The target is a transcriptional regulator of the ArsR family, possibly a single domain of it: MTTALHATVEAQACCAPLVAAPISPPDAEALARTLKALADPTRLRLLSLVAAHEGGEACVCDLTDPVGLSQPTVSHHLKVLVDAGLLTRDKRGVWAYYALVPGALDSVAAVLATRLRG

The starting binder is a nanobody (VHH): QVQLQESGGGLVQAGGSLRLSCAASGHTSNIYAIGWFRQAPGKEREFVGAIKWSDGSTSYADSVKDRFTISRDNAKNTVYLEMNNLKPEDTAVYYCAALLLLLPDLSGIEFYQYWGQGTQVTVSS

The two are predicted to dock like this:
Amino acid sequence: MTTALHATVEAQACCAPLVAAPISPPDAEALARTLKALADPTRLRLLSLVAAHEGGEACVCDLTDPVGLSQPTVSHHLKVLVDAGLLTRDKRGVWAYYALVPGALDSVAAVLATRLRG
Amino acid sequence: QVQLQESGGGLVQAGGSLRLSCAASGHTSNIYAIGWFRQAPGKEREFVGAIKWSDGSTSYADSVKDRFTISRDNAKNTVYLEMNNLKPEDTAVYYCAALLLLLPDLSGIEFYQYWGQGTQVTVSS
Repeated sequence: MTTALHATVEAQACCAPLVAAPISPPDAEALARTLKALADPTRLRLLSLVAAHEGGEACVCDLTDPVGLSQPTVSHHLKVLVDAGLLTRDKRGVWAYYALVPGALDSVAAVLATRLRG
Repeated sequence: QVQLQESGGGLVQAGGSLRLSCAASGHTSNIYAIGWFRQAPGKEREFVGAIKWSDGSTSYADSVKDRFTISRDNAKNTVYLEMNNLKPEDTAVYYCAALLLLLPDLSGIEFYQYWGQGTQVTVSS
């Protein structure tokens, strides 16, 4: 609590001073890329399916039927999640396995909770 | 996709200096930070330091603080690791890696998705 703000409470406070450093423009861009990757019902379902698979990883072949989409479409969604840093991809010959980056979603939530609330 | 290539490793006497380069190509606009890691024979790969793409801020492992400096050349998409006052304990394969996710702590090896093939640094006593 500071007494510095009491003088600006009267009629109008159009230019209140900052009380903390705001998120930088480049950090806002990075966070937005991550949030855009998450802002899709299919991608949220894919993340949930990967997390629920035995061994903590899933092959693209196990993901098409549950979401009801073609393999090229599922692979595109998975690539978006990998490019956002939310999944890892491990290809061995014809097999591509996807796993959630441990702690990545917790870190995104923590950034939202700490960088964007007052 | 991001591709990384290290260069500049070699043999150097204790107390000497060496500069490593990490050239990034591909979809580099997605990079949040570049980290340097190293692995000595028989040891786990460990964090050396990192630089944020956004503002050039750096962080370092305690063991190399004040001896190593990370910088970047934005025009060339290249990150440098300047290593000064090298010790035999610094002998390792050095890797650069790309972090795509915004994180407050850049030392978490598990979050780095793209890796170079490494360059050997050998410090003789």

Residues are numbered sequentially along each chain, not by an antibody scheme. Every structure here is a computed model, and every binding outcome a prediction drawn from such models.

The site includes the target's helical residues P26, D27, A30, T34, V82, D83, A104, S107 and V111, loop residues G85 and V101 to G103, and strand residue L87. At the outset, the binder's Y32 (CDR1) rests on target A30, while in CDR2, K52 forms a salt bridge with target D27 and S54 meets target P26. CDR3 supplies the rest, through L100, L101, L102, F111 and Q113. Each mutant is made from the best design so far, the incumbent, and compared with it.

## Mutant 1

Problem: Should L102Y with Q113S, both in CDR3, bind worse than the incumbent?

Solution: Yes, it is predicted to bind worse. Binder L102 lies against target D27, A30 and V111, and binder Q113 hydrogen-bonds to the backbone of target L87. Tyrosine may be too bulky and serine too short, but the mutant yields no reliable pose to check either idea.

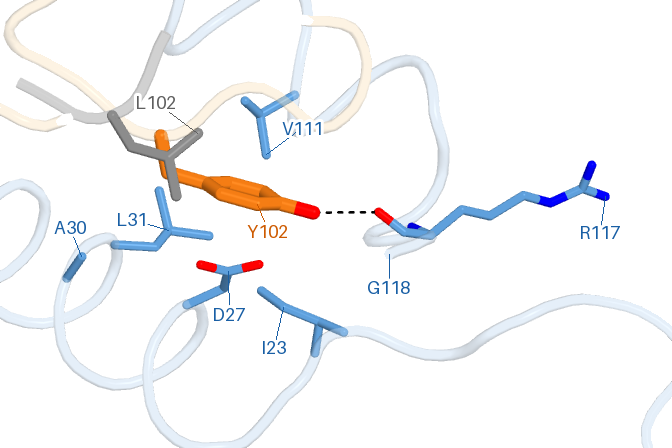
L102Y near target D27, A30 and V111, with the old side chain gray, the new one orange and target residues blue. Throughout, dashed lines are the polar contacts of just the one model drawn; some don't hold up in repeat predictions, and the text doesn't count them.

## Mutant 2

Problem: With L101Q in CDR3, does the binder still hold on as well as before?

Solution: Yes, about as well in the model. The leucine touches target T34 and A104. Glutamine keeps A104 and hydrogen-bonds to the backbone of target G85, while binder L102 loses target A30. Gain and loss seem to cancel, and the incumbent stays.

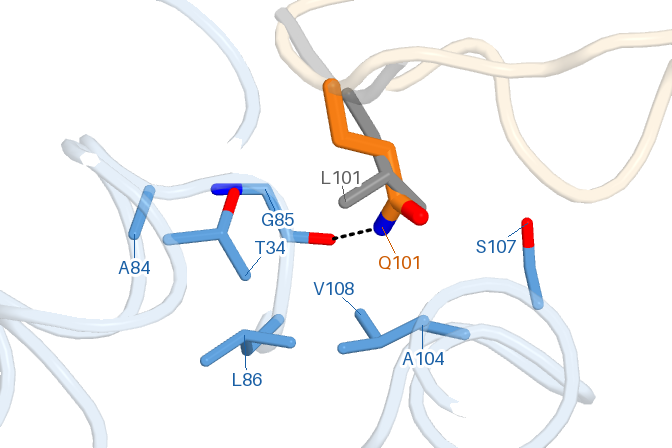
L101Q with target T34, G85 and A104.

## Mutant 3

Problem: Are S54A in CDR2 and F111P in CDR3 together positive, negative or null for affinity?

Solution: Positive, the prediction says, and both edits carry forward. Alanine meets target P26 just as serine does. Phenylalanine leans on target G103 and A104, whereas proline only grazes target V101 and P102, yet binder E110 now settles against that P102. Proline may shape the loop favorably, though this pair cannot separate the edits.

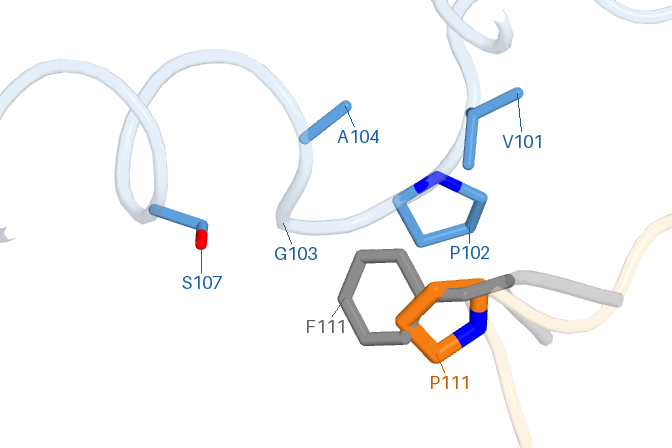
F111P beside target V101 to A104.

## Mutant 4

Problem: Would Y32K in CDR1 with Y114F in CDR3 weaken binding?

Solution: Yes, it is expected to bind far worse. In the incumbent, binder Y32 covers target D27 and A30 and hydrogen-bonds to D27, while binder Y114 just brushes target V82. Lysine could pair with aspartate but lacks the ring's flat surface. That loss is a plausible cause, with no trustworthy pose to confirm it.

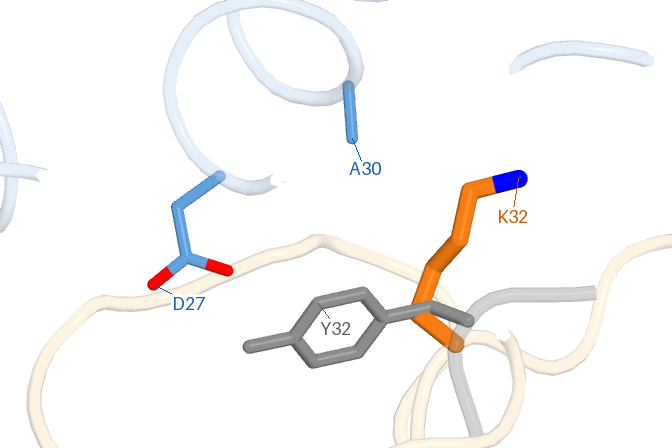
Y32K with target D27 and A30.

## Mutant 5

Problem: Does the binder keep its grip with L102D and Q113Y in CDR3?

Solution: No, its predicted hold is far weaker. Aspartate would put a negative charge where leucine meets the target's acidic D27 and nonpolar V111. Tyrosine removes the amide that bonds to the backbone of target L87. Either could hurt, and the model finds no convincing placement.

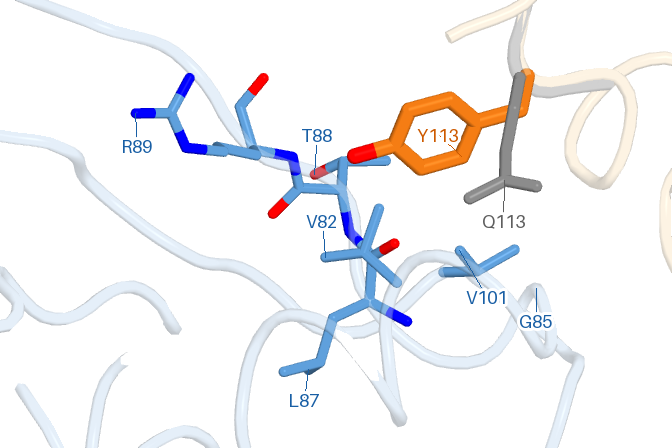
Q113Y, laid onto the earlier design's pose, near target G85, L87 and V101.

## Mutant 6

Problem: How do Y32N in CDR1 and L102Q in CDR3 rate for affinity: positive, negative or null?

Solution: Strongly negative, by prediction. The binder's ring over target D27 and A30 and its leucine against target V111 both become polar amides. Losing that nonpolar cover probably matters, though the pose is too uncertain to divide the blame.

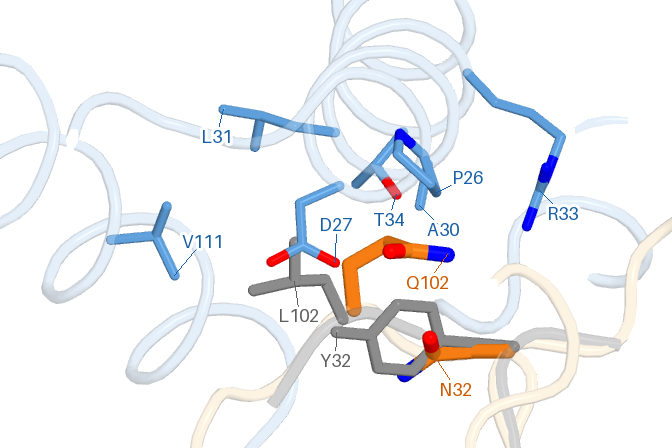
L102Q and Y32N, laid onto the earlier design's pose, near target D27, A30 and V111.

## Mutant 7

Problem: Should L102N with P104N, both in CDR3, bind worse than the incumbent?

Solution: Yes, far worse in the computed comparison, and without a dependable pose. Asparagine is a poor stand-in for leucine against target V111. Binder P104 only skims target S107 and V111, but replacing it may also loosen the loop.

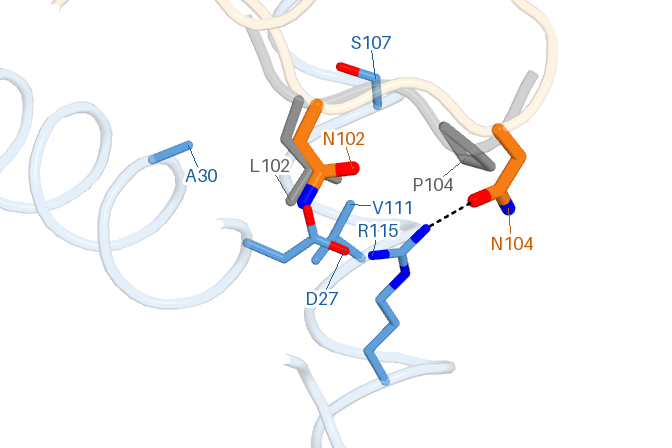
L102N and P104N near target D27, S107 and V111.

## Mutant 8

Problem: Does the N30H mutant, edited in CDR1, hold on as well as before?

Solution: Yes, the modelled hold is about the same. Binder N30 touches target R33 and makes a backbone hydrogen bond with it, while histidine lies against target D83 instead. The contacts appear interchangeable, and the edit is not kept.

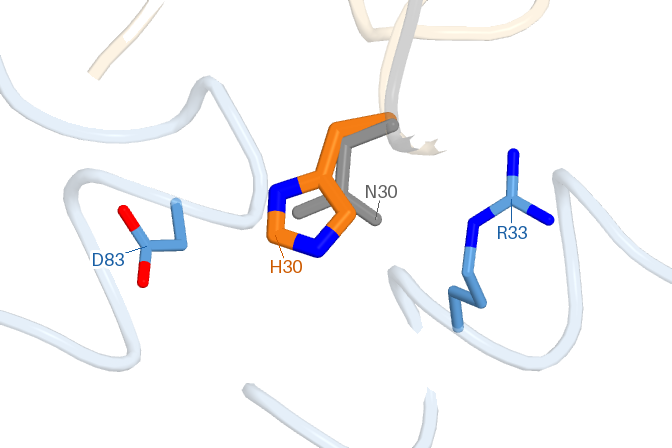
N30H with target R33 and D83.

## Mutant 9

Problem: Is L103N with Q113L, both in CDR3, positive, negative or null for affinity?

Solution: Negative, according to the model. Asparagine gains a hydrogen bond to target S107, which the old leucine scarcely reaches. The new L113 rests on target T88 and V101 but gives up glutamine's contact with target G85 and bond to the L87 backbone. Binder E110 also leaves target P102. These losses seem to outweigh the new bond.

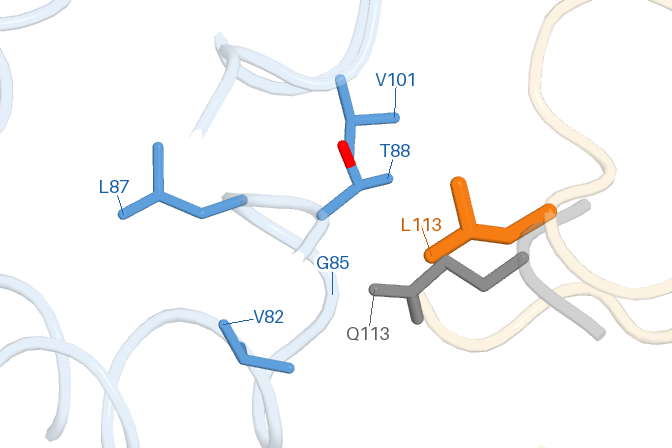
Q113L with target G85, L87, T88 and V101.

## Mutant 10

Problem: Would P111I in CDR3 bind less well than the incumbent?

Solution: Yes, it is predicted to bind worse, and its placement is uncertain. The proline makes only glancing contact with target V101 and P102, so lost contact explains little. More likely its ring holds the backbone in a shape that isoleucine does not favor.

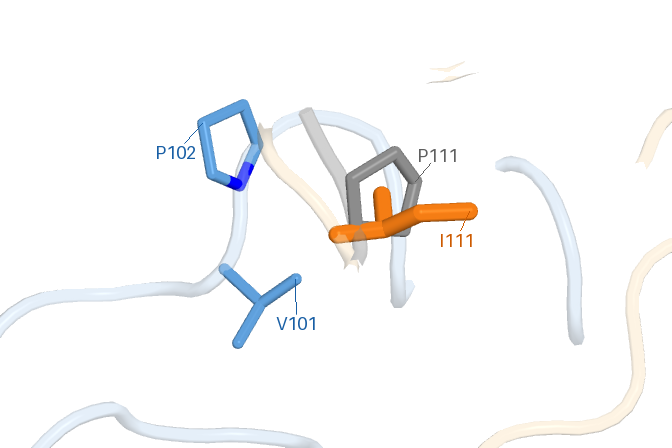
P111I beside target V101 and P102.

## Mutant 11

Problem: With Y32F in CDR1 and P104V in CDR3, is the hold as good as before?

Solution: Yes, it is expected to be about as good. Phenylalanine loses the hydrogen bond to target D27 but still covers D27 and A30, and valine sits more firmly on target V111 than proline does. Unless the edits offset each other, the ring at binder position 32 matters more than its hydroxyl. Neither edit is kept.

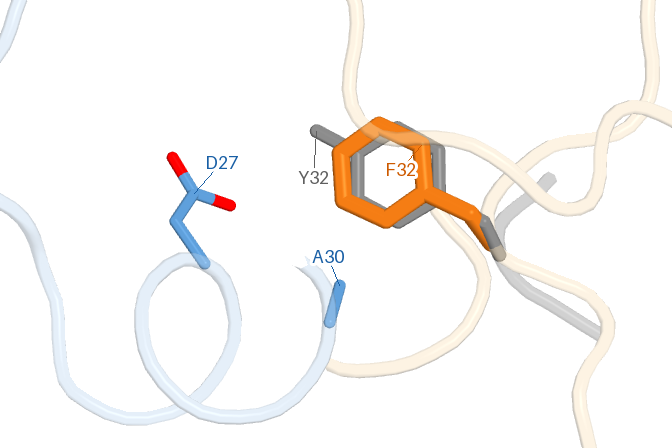
Y32F with target D27 and A30.

## Mutant 12

Problem: Rate L102M with E110D, both in CDR3: positive, negative or null for affinity?

Solution: Positive in the prediction, making this the incumbent. Methionine keeps leucine's contacts with target D27 and V111 and adds target I23 and A30, although the backbone hydrogen bond to target S107 is no longer seen. Aspartate meets target P102 as glutamate does, and binder L103 closes on target S107. A flexible nonpolar chain plausibly fits here better than leucine, tyrosine or the polar replacements, but E110D may share the credit.

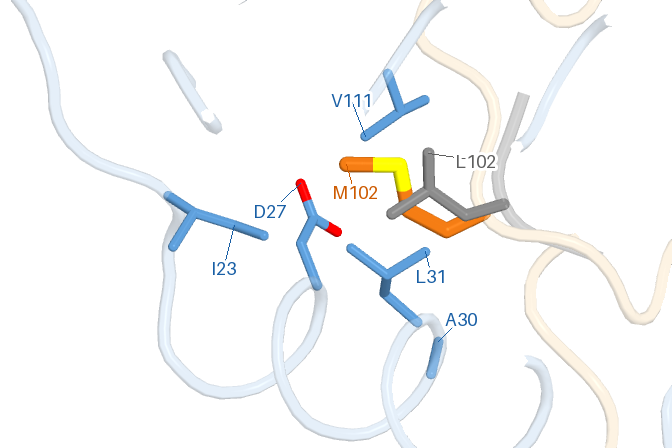
L102M with target I23, D27, A30 and V111.

## Mutant 13

Problem: Should A54S, which restores the starting CDR2 residue, bind worse?

Solution: No, the model puts it about level, and alanine stays. Both small side chains touch target P26. This indifference suggests that F111P drives the gain in mutant 3.

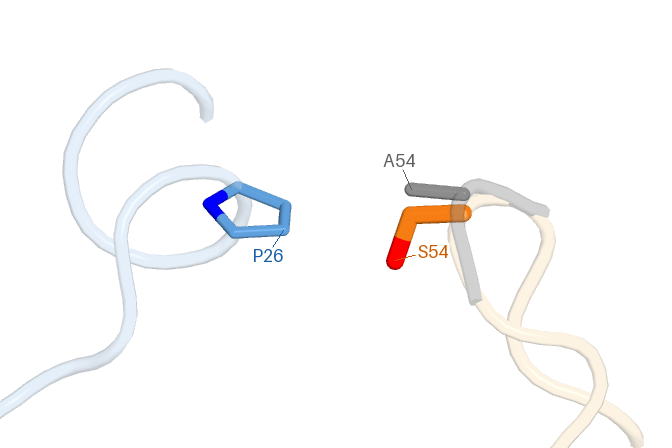
A54S beside target P26.

## Mutant 14

Problem: Does the binder hold on as well with L103P in CDR3?

Solution: Yes, and even better by prediction, so the edit is kept. Leucine presses on target S107, whereas proline merely grazes target S107 and V111. The neighboring binder P104, however, now lies against target S107 and A110. Consecutive prolines may fix the loop in a shape that fits this helix.

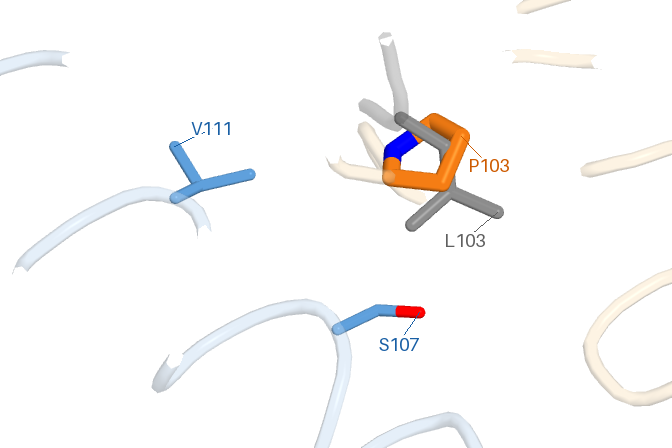
L103P with target S107 and V111.

## Mutant 15

Problem: Are A54S in CDR2 and P111F in CDR3 together positive, negative or null for affinity?

Solution: Strongly negative, as computed. Position 54 stays in faint contact with target P26. Phenylalanine leans on target S107, which proline only brushes, and binder L101 and M102 gain contacts. But binder D110 leaves target P102, and binder Q113 loses target G85 and a hydrogen bond to the backbone of target V82. Since A54S alone is neutral in mutant 13, P111F is the likely cause, perhaps by displacing this end of CDR3.

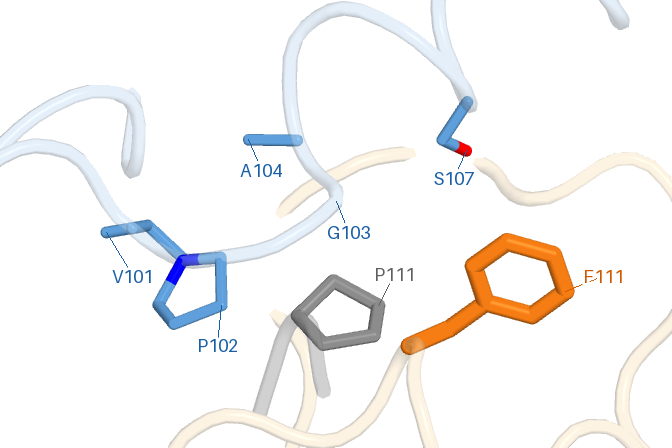
P111F near target V101 to A104 and S107.

## Mutant 16

Problem: Should N30G in CDR1 with Y114K in CDR3 bind worse than the incumbent?

Solution: Yes, weaker binding is predicted. Binder N30 and Y114 only skim target D83 and V82, respectively, and their replacements make no lasting contact. Binder M102 gains target R115, but binder Q113 loses target G85 and its bonds to the V82 and L87 backbones. Y114 may help position its neighbor, though a more flexible CDR1 could also contribute.

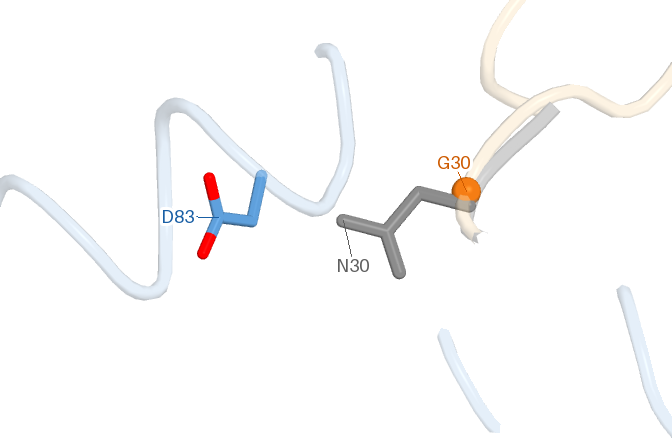
N30G near target D83.

## The resulting design

The best design overall is mutant 14: QVQLQESGGGLVQAGGSLRLSCAASGHTSNIYAIGWFRQAPGKEREFVGAIKWADGSTSYADSVKDRFTISRDNAKNTVYLEMNNLKPEDTAVYYCAALLLMPPDLSGIDPYQYWGQGTQVTVSS

It carries S54A, L102M, L103P, E110D and F111P. It is predicted to bind far better than the starting nanobody, and its modelled interface is confident.

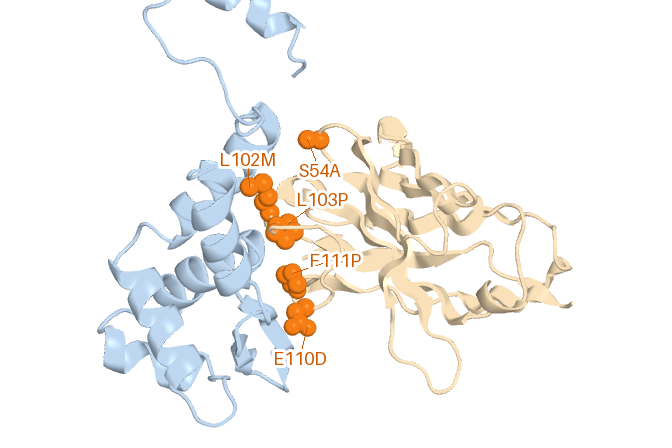
The whole final complex, with the target pale blue, the binder pale orange and side chains that differ from the start as orange spheres.

## What this target wants

Around target D27, the predictions favor an aromatic ring at binder position 32, the K52 salt bridge (present from the start and never varied), and a flexible nonpolar residue at binder position 102, where methionine reaches target L31 and V111. Every mutant with tyrosine or a polar side chain at 102, or without the ring at 32, fares worse, although each carries a second edit.

Across the site, binder L100 and L101 cover target G85, with glutamine tolerated at 101. Binder D110 rests on target P102, and the Q113 amide bonds to the backbone of target V82 and L87. Mutants that replace or dislodge Q113 are all predicted to bind worse.

The predictions also favor prolines at binder positions 103 and 111, which touch little themselves but appear to seat P104 and D110 against the target. Avoid bulky hydrophobic residues at 111, since extra contact there need not help if the neighbors lose theirs. Binder position 54 accepts either alanine or serine, and position 30 either asparagine or histidine.